A binder at this site on bacterial arsenate reductase must cover exposed aliphatic and aromatic side chains while satisfying the polar and charged groups that lie among them. The surface is a patchwork of helix and loop, so burying its nonpolar parts risks stranding a neighbouring hydrogen-bond donor or acceptor. The binder is an antibody Fv of 230 residues. Every structure and effect reported here comes from a computational prediction of the interface, not from measurement.

Target sequence: MKMVIFYEKPGCATNTRQKALLRSAGCMILERNLLDHGMNRDELYSYLHDLSVSQWFNPNAPAITQGLIDPHAFSTSQALDALMREPILIRRPLMLIAGQKMCGFDQLKIEALLGQRLDARIDESCSSTSDHCA

Starting design: VH: QVQLQQPGADLVRPGVSVKLSCKASGYTDRSYAINWVKQRPGQGLEWIGMIIDGFDFQRLSQKFKDKATLTVDKSSSTAYMQLSSPTSEDSAVYYCARRSIFTPDSVYWGQGTLVTVSA VL: DIVLTQSPASLTVSLGQRATISCRASKSVYLYGYNFLEWYQQKPGQPPKLLIYRASNLKSGIPARFSGSGSRTDFTLTINPVEADDVATYYCQQHFLARSTFGGGTKLEIK

Co-folded model of the target and the binder:
């Protein structure tokens, strides 16, 4: 039995489907509200460091969809400060799964970690116009 | 409702730097963007740059990179734009606009400051 | 910088007719599934007023007779039907990669 810590935006339809896939694979989900996560800077970084800085950002966040920030223009330190200040900017989900921390729902990586296939492929993105997934 | 207060006019001597202010009508811990826009009399709109109040991010138009400096003071809910070495070409109305980083159609404009650089 | 070319520079229409304003970008403003293009209305002595965001989304409180269309490099603001209150100058603005520019403006008049 594998425990998964799953940081989500409550009410996001995509996060709900992702959790259902993990539960169907026999995972027990510990849900966390990413918008009020309580992590310090080093803890947040531990979920992100395997990705490039631009990949840490939620591409559906209003600040990005309005062109107010450019995810490619941040240094590591600037990005961490922005994501700590405004958690809605963080790419979802953040997960601790099979002892590994990750950002985004990478189904191939998850299947490798669990040693099994998931029932259906799910895009990590939400509907681009849905306030539920912003 | 947010209201942005800008001084109505500022008379500026050539070469003497001037600092324009844009004050929001309330305090918030939330981050937001402040854009600055120039409009010469009878002319179009010209984007100067933007600065985020809340975390370290700003951008300046290439045209204004050596002319304008953007700062924010969160404790006073005030954004500033400093014009260095003003010339007659800098005589214009300068607007600030505050944009939400949470709501895509939320924007509030100041009434603008008319800067006149005396000859 | 991405240059936005508006046409026409000036437009005169009859009350109740359709007005169409074009904005062409020198480079695509499409990224992350969105067009980073806005439309503004400005009346003399007033700051600009947002009409359309992300190319085609109507800002809350703006009449439905305003609409935006287009993608990537070619964009259109449509006013149908034109009313007396629509006499103004209209600007497109892009925000691609957090570096913005405005179009040159289109002055709308009613004959």

Binder residues are marked HC (heavy chain) or LC (light chain) and numbered sequentially along each chain, rather than by an antibody convention. Unmarked residues belong to the target. Each variant is made from, and compared with, the current lead, which is initially the starting design.

## Variant 1

LC p.Ala98Gly is expected to reduce affinity. In the current lead, LC Ala98 in CDR-L3 rests against Ile69, whereas the glycine variant cannot be placed on the target with confidence. Removing the methyl group plausibly costs a nonpolar contact and loosens the loop. Alanine is retained.

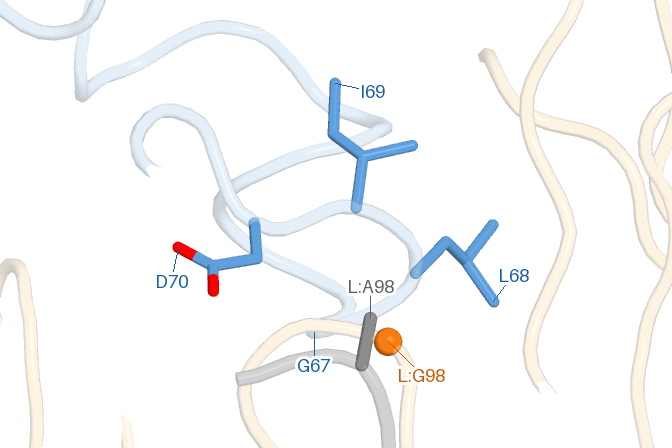
LC p.Ala98Gly beside target Gly67 to Asp70, with the old side chain in gray, the new one in orange and target residues in blue. Throughout, dashed lines are the polar contacts of just the one model drawn; only those that persist from model to model count as bonds in the text.

## Variant 2

HC p.Ile101Leu + p.Phe102Leu, both in CDR-H3, is expected to enhance affinity. HC Leu101 keeps the main-chain hydrogen bond and packing with Ala63, and exchanges contact with Glu86 for contact with Leu68. HC Phe102 lies against Glu86 and Ile88, but its replacement only grazes these residues and Pro62. LC Arg54 also loses its hydrogen bond to Thr65. Pairing leucine with leucine may suit the site better than pressing a hydrocarbon against a carboxylate, although neither substitution can be credited separately. Both are carried forward in the new lead.

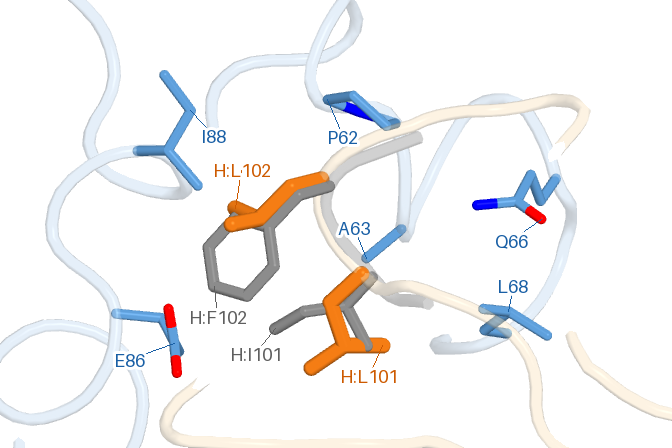
HC p.Ile101Leu + p.Phe102Leu with target Pro62, Ala63, Gln66, Leu68, Glu86 and Ile88.

## Variant 3

With LC p.Tyr34Gln, predicted affinity is essentially unchanged. LC Tyr34 in CDR-L1 hydrogen bonds to Asn60 and lies against Thr65; glutamine keeps only the Thr65 contact. Meanwhile, LC Arg54 regains its hydrogen bond to Thr65. The Asn60 bond therefore seems either minor or readily compensated. The substitution is not adopted.

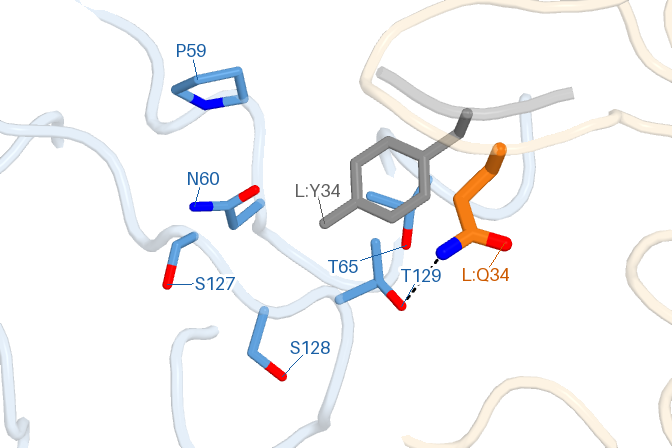
LC p.Tyr34Gln with target Pro59, Asn60, Thr65 and Ser127 to Thr129.

## Variant 4

HC p.Phe55Tyr is expected to reduce affinity sharply. HC Phe55 in CDR-H2 nestles among Ile69, Phe74, Ala82, Arg85, Glu86 and Leu89, and with tyrosine no reliable binding arrangement emerges. The two side chains differ by only a hydroxyl group. The likely explanation is that this largely nonpolar pocket lacks the room or the hydrogen-bond partner to accept it. Phenylalanine stays.

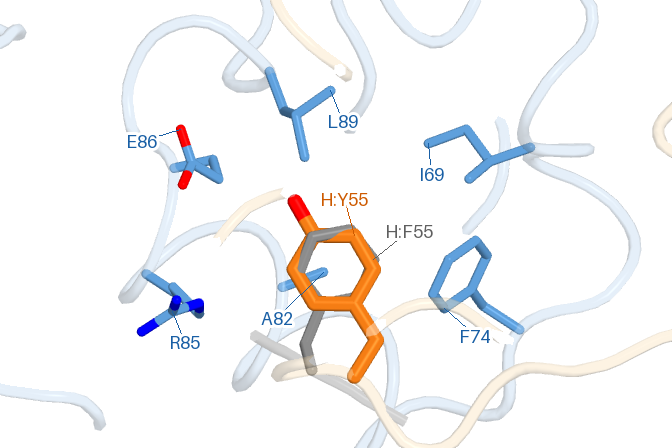
HC p.Phe55Tyr with target Ile69, Phe74, Ala82, Arg85, Glu86 and Leu89.

## Variant 5

HC p.Leu102Ala + LC p.Arg54Thr is expected to leave affinity about the same. HC Ala102 retains just a glancing contact with Pro62. In CDR-L2, the salt bridge from LC Arg54 to Asp131 gives way to faint threonine contacts with Thr65 and Gln66.

Elsewhere, HC Pro104 reaches Leu68, and Gln66 gains packing from LC Tyr53 and a hydrogen bond from the HC Asp105 backbone. Against this, HC Gly54 loses its bond to Arg85, and HC Phe55 draws away from Glu86 and Leu89. These shifts may offset one another, and the current lead stands.

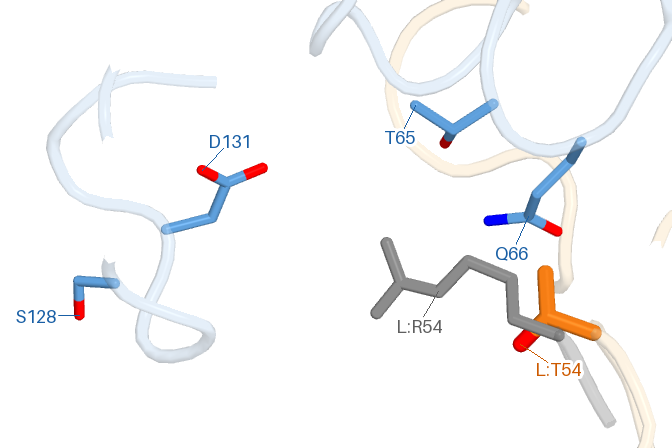
LC p.Arg54Thr with target Thr65, Gln66, Ser128 and Asp131.

## Variant 6

HC p.Arg99Trp is expected to reduce affinity by a wide margin. HC Arg99 in CDR-H3 hydrogen bonds to Gln66 while lying against Leu68, and the tryptophan variant yields no trustworthy model of the complex. A broad, rigid indole probably cannot follow the path of the slender, flexible arginine. The substitution is discarded.

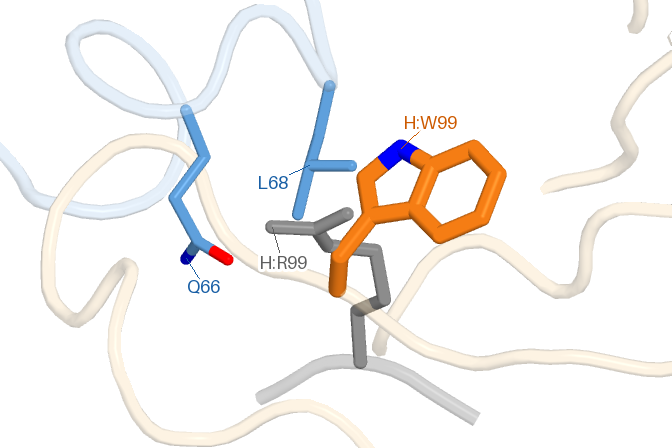
HC p.Arg99Trp, superimposed on the pose of the current lead, with target Gln66 and Leu68.

## Variant 7

For HC p.Arg99Pro, a large reduction in affinity is expected. Again the position of the binder is uncertain. Proline has neither the reach to cover Leu68 nor a donor for Gln66, and it may distort the base of CDR-H3. Since both a larger and a smaller residue fare badly, excess bulk is unlikely to be the whole explanation; arginine's shape and polar tip probably matter. Arginine is kept.

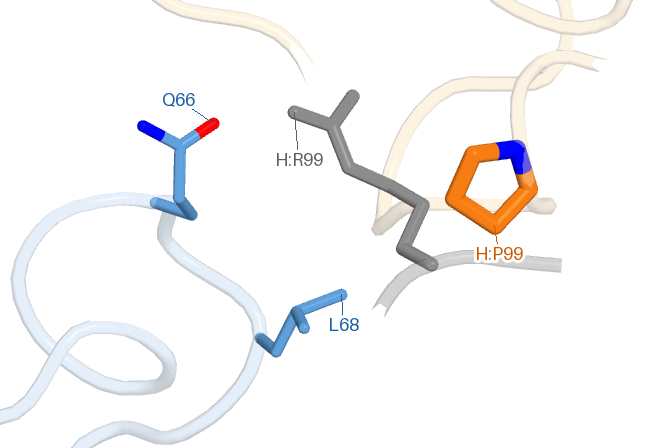
HC p.Arg99Pro with target Gln66 and Leu68.

## Variant 8

LC p.Tyr34Trp has no appreciable effect on predicted affinity. Tryptophan gives up the hydrogen bond to Asn60, stays against Thr65 and extends to Ser128 and Thr129. The extra surface brings no evident benefit. Together with the glutamine result, this suggests a tolerant position at which quite different side chains can cover Thr65. Tyrosine remains.

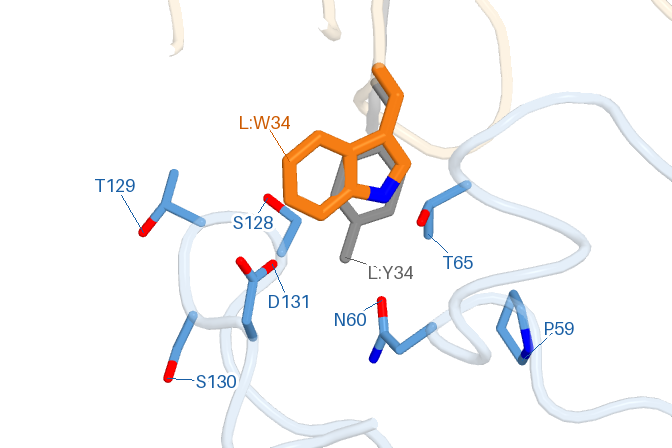
LC p.Tyr34Trp with target Pro59, Asn60, Thr65 and Ser128 to Asp131.

## Variant 9

The pair HC p.Ser31Thr + p.Phe57Ile is expected to reduce affinity. In CDR-H1, HC Thr31 keeps the side-chain hydrogen bond and packing with Glu86 and adds a bond to Arg85, but lacks the serine's backbone bond to Glu86. In CDR-H2, HC Phe57 spans Ile69, Ala73 and Phe74, whereas isoleucine reaches only Phe74.

The neighbours also shift: HC Ile52 leaves Ile69, HC Phe55 leaves Phe74 and HC Gly54 releases Arg85, although LC Arg54 recovers its bond to Thr65. Poorer coverage of the nonpolar patch is a plausible cause, but the two effects cannot be separated. Neither substitution is kept.

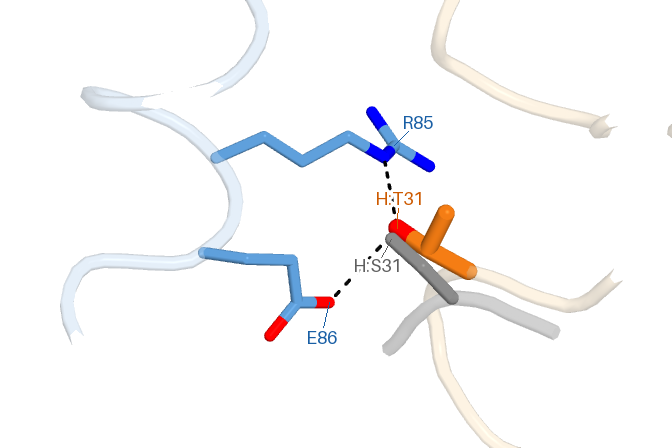
HC p.Ser31Thr with target Arg85 and Glu86.

## Variant 10

LC p.Arg54Ser is expected to be roughly neutral for affinity. Serine merely brushes Thr65, and the salt bridge to Asp131 disappears. So do the main-chain hydrogen bonds from HC Leu101 to Ala63 and from LC Ala98 to Gly67. As with threonine, the salt bridge appears dispensable, perhaps because water competes well for its charges. The current lead is unchanged.

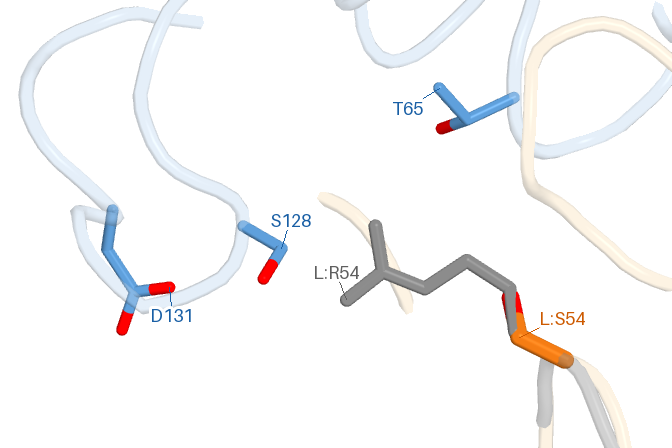
LC p.Arg54Ser with target Thr65, Ser128 and Asp131.

## Variant 11

Predicted affinity holds steady with HC p.Leu102Val. Like leucine, valine makes only marginal contact with Pro62, Glu86 and Ile88. LC Arg54 regains its bond to Thr65, while HC Phe55 loses contact with Glu86. Consistent with the alanine-containing variant, this position seems to contribute little direct packing in the current lead. Leucine is retained.

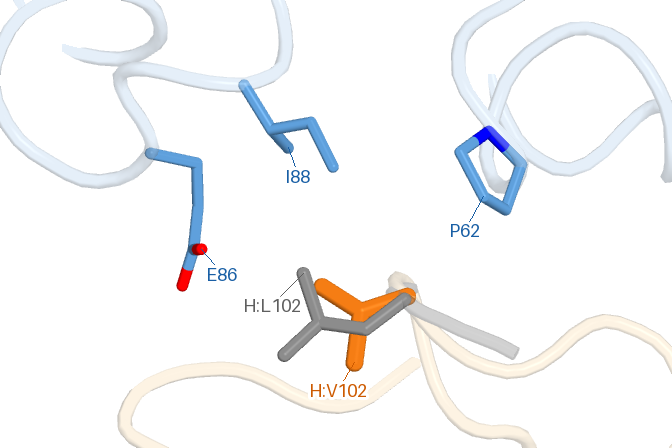
HC p.Leu102Val with target Pro62, Glu86 and Ile88.

## Variant 12

HC p.Asn35Ile is expected to enhance affinity. This CDR-H1 position is only just within reach of Leu68, both before and after substitution. HC Ser31 gains a hydrogen bond to Arg85, and LC Ala98 loses its main-chain bond to Gly67. These contacts do not clearly explain the gain. Isoleucine may offer a less polar setting near Leu68, or support the surrounding loops from within the Fv. This variant becomes the current lead.

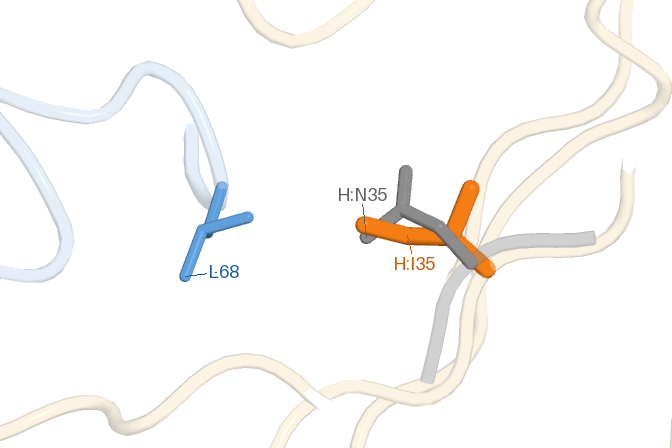
HC p.Asn35Ile with target Leu68.

## Variant 13

HC p.Gly54Leu is expected to reduce affinity. The CDR-H2 backbone keeps its hydrogen bond to Arg85, and the new side chain settles against Arg85 and Glu86. HC Ile52 also gains contact with Leu68, the HC Thr103 backbone bonds to Gln66, and LC Ala98 recovers its bond to Gly67.

However, HC Arg30 loses both its hydrogen bonds and its packing with Arg85. Leucine may crowd it out, or strain a turn suited to glycine, so that the added contacts come at a net cost. Glycine stays.

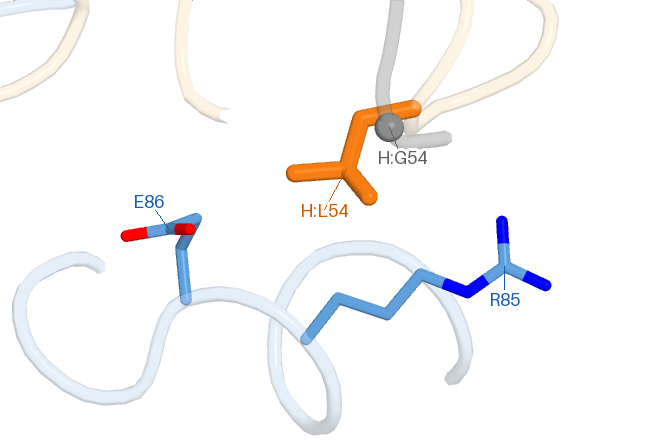
HC p.Gly54Leu with target Arg85 and Glu86.

## Variant 14

With LC p.Phe36Asn, the substitution is expected to enhance affinity. LC Phe36 in CDR-L1 lies across Ile64, Thr65, Gln66 and Gly67. Asparagine keeps the packing with Gln66 and forms a hydrogen bond to the Thr65 backbone. An amide plausibly suits this stretch because it satisfies a main-chain group that a phenyl ring can only cover.

The interface also adjusts more widely. The HC Asp56 backbone bonds to Gln78, HC Arg59 bonds to the Ala73 backbone, and LC Tyr32 meets Thr65. HC Ser31 loses its bond to Arg85, and HC Ala33 and HC Met50 withdraw from Leu68. The variant is taken forward as the current lead.

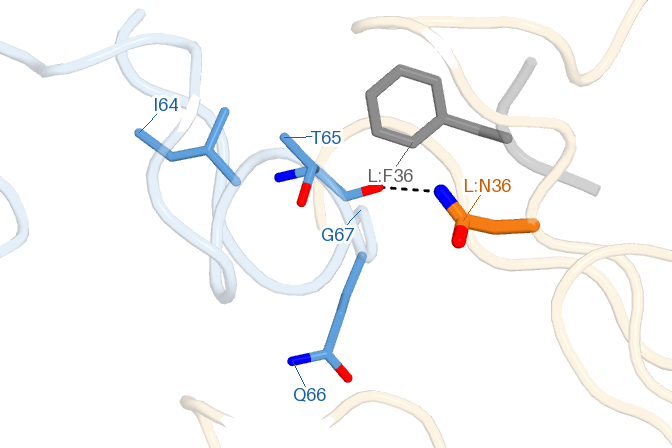
LC p.Phe36Asn with target Ile64 to Gly67.

## Variant 15

HC p.Arg30Lys + p.Arg59Val is expected to make little difference to affinity. In CDR-H1, HC Lys30 preserves the hydrogen bonds with Arg85, while losing the arginine's packing and its close approach of like charges. In CDR-H2, HC Val59 gives up the bond to the Ala73 backbone and finds no lasting partner. Reduced repulsion may balance the lost contacts, or both changes may be minor. The pair is not adopted.

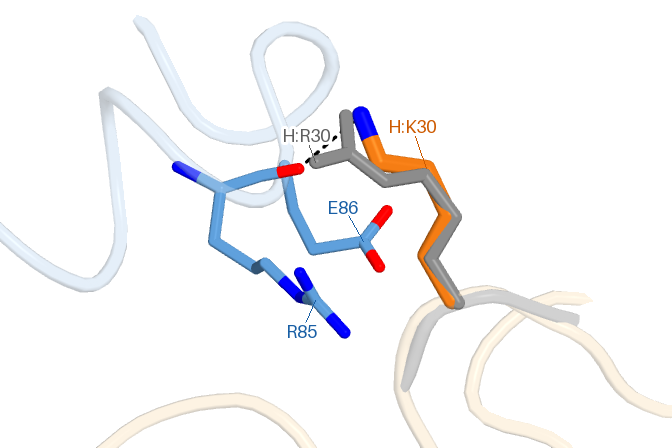
HC p.Arg30Lys with target Arg85 and Glu86.

## Final design and site preferences

The best design overall is variant 14, which carries HC p.Asn35Ile + p.Ile101Leu + p.Phe102Leu + LC p.Phe36Asn. Its interface is modelled with confidence, and its predicted affinity is far higher than that of the starting design.

Final sequence: VH: QVQLQQPGADLVRPGVSVKLSCKASGYTDRSYAIIWVKQRPGQGLEWIGMIIDGFDFQRLSQKFKDKATLTVDKSSSTAYMQLSSPTSEDSAVYYCARRSLLTPDSVYWGQGTLVTVSA VL: DIVLTQSPASLTVSLGQRATISCRASKSVYLYGYNNLEWYQQKPGQPPKLLIYRASNLKSGIPARFSGSGSRTDFTLTINPVEADDVATYYCQQHFLARSTFGGGTKLEIK

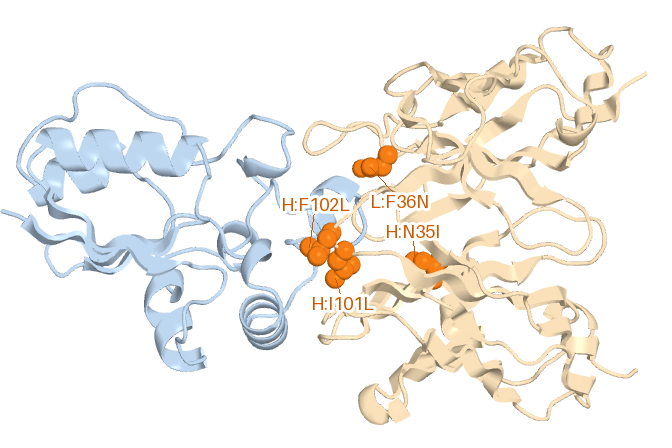
The whole final complex, with the target in pale blue, the binder in pale orange and side chains that differ from the start as orange spheres.

The predictions favor hydrophobic coverage of the patch around Ile69, Phe74, Ala82 and Leu89, with phenylalanine at HC 55 and probably at HC 57, and alanine at LC 98 against Ile69. Near Leu68 they favor isoleucine at HC 35 and arginine at HC 99, although the latter's bond to Gln66 is absent from the final model. Leucines at HC 101 and HC 102 are favored as a pair.

Polar parts of the site appear to prefer compact partners and backbone hydrogen bonds: asparagine at LC 36 for Thr65, the CDR-H3 main chain for Ala63 and Gln66, and glycine at HC 54 alongside HC Arg30 and HC Ser31 for Arg85 and Glu86. LC 34, LC 54 and HC 102 tolerate the alternatives tried in the leucine-containing lead, without predicted gain. The changes to avoid are a hydroxyl on the HC 55 ring, tryptophan or proline at HC 99, a bulky side chain such as leucine at HC 54, and removal of the methyl group at LC 98.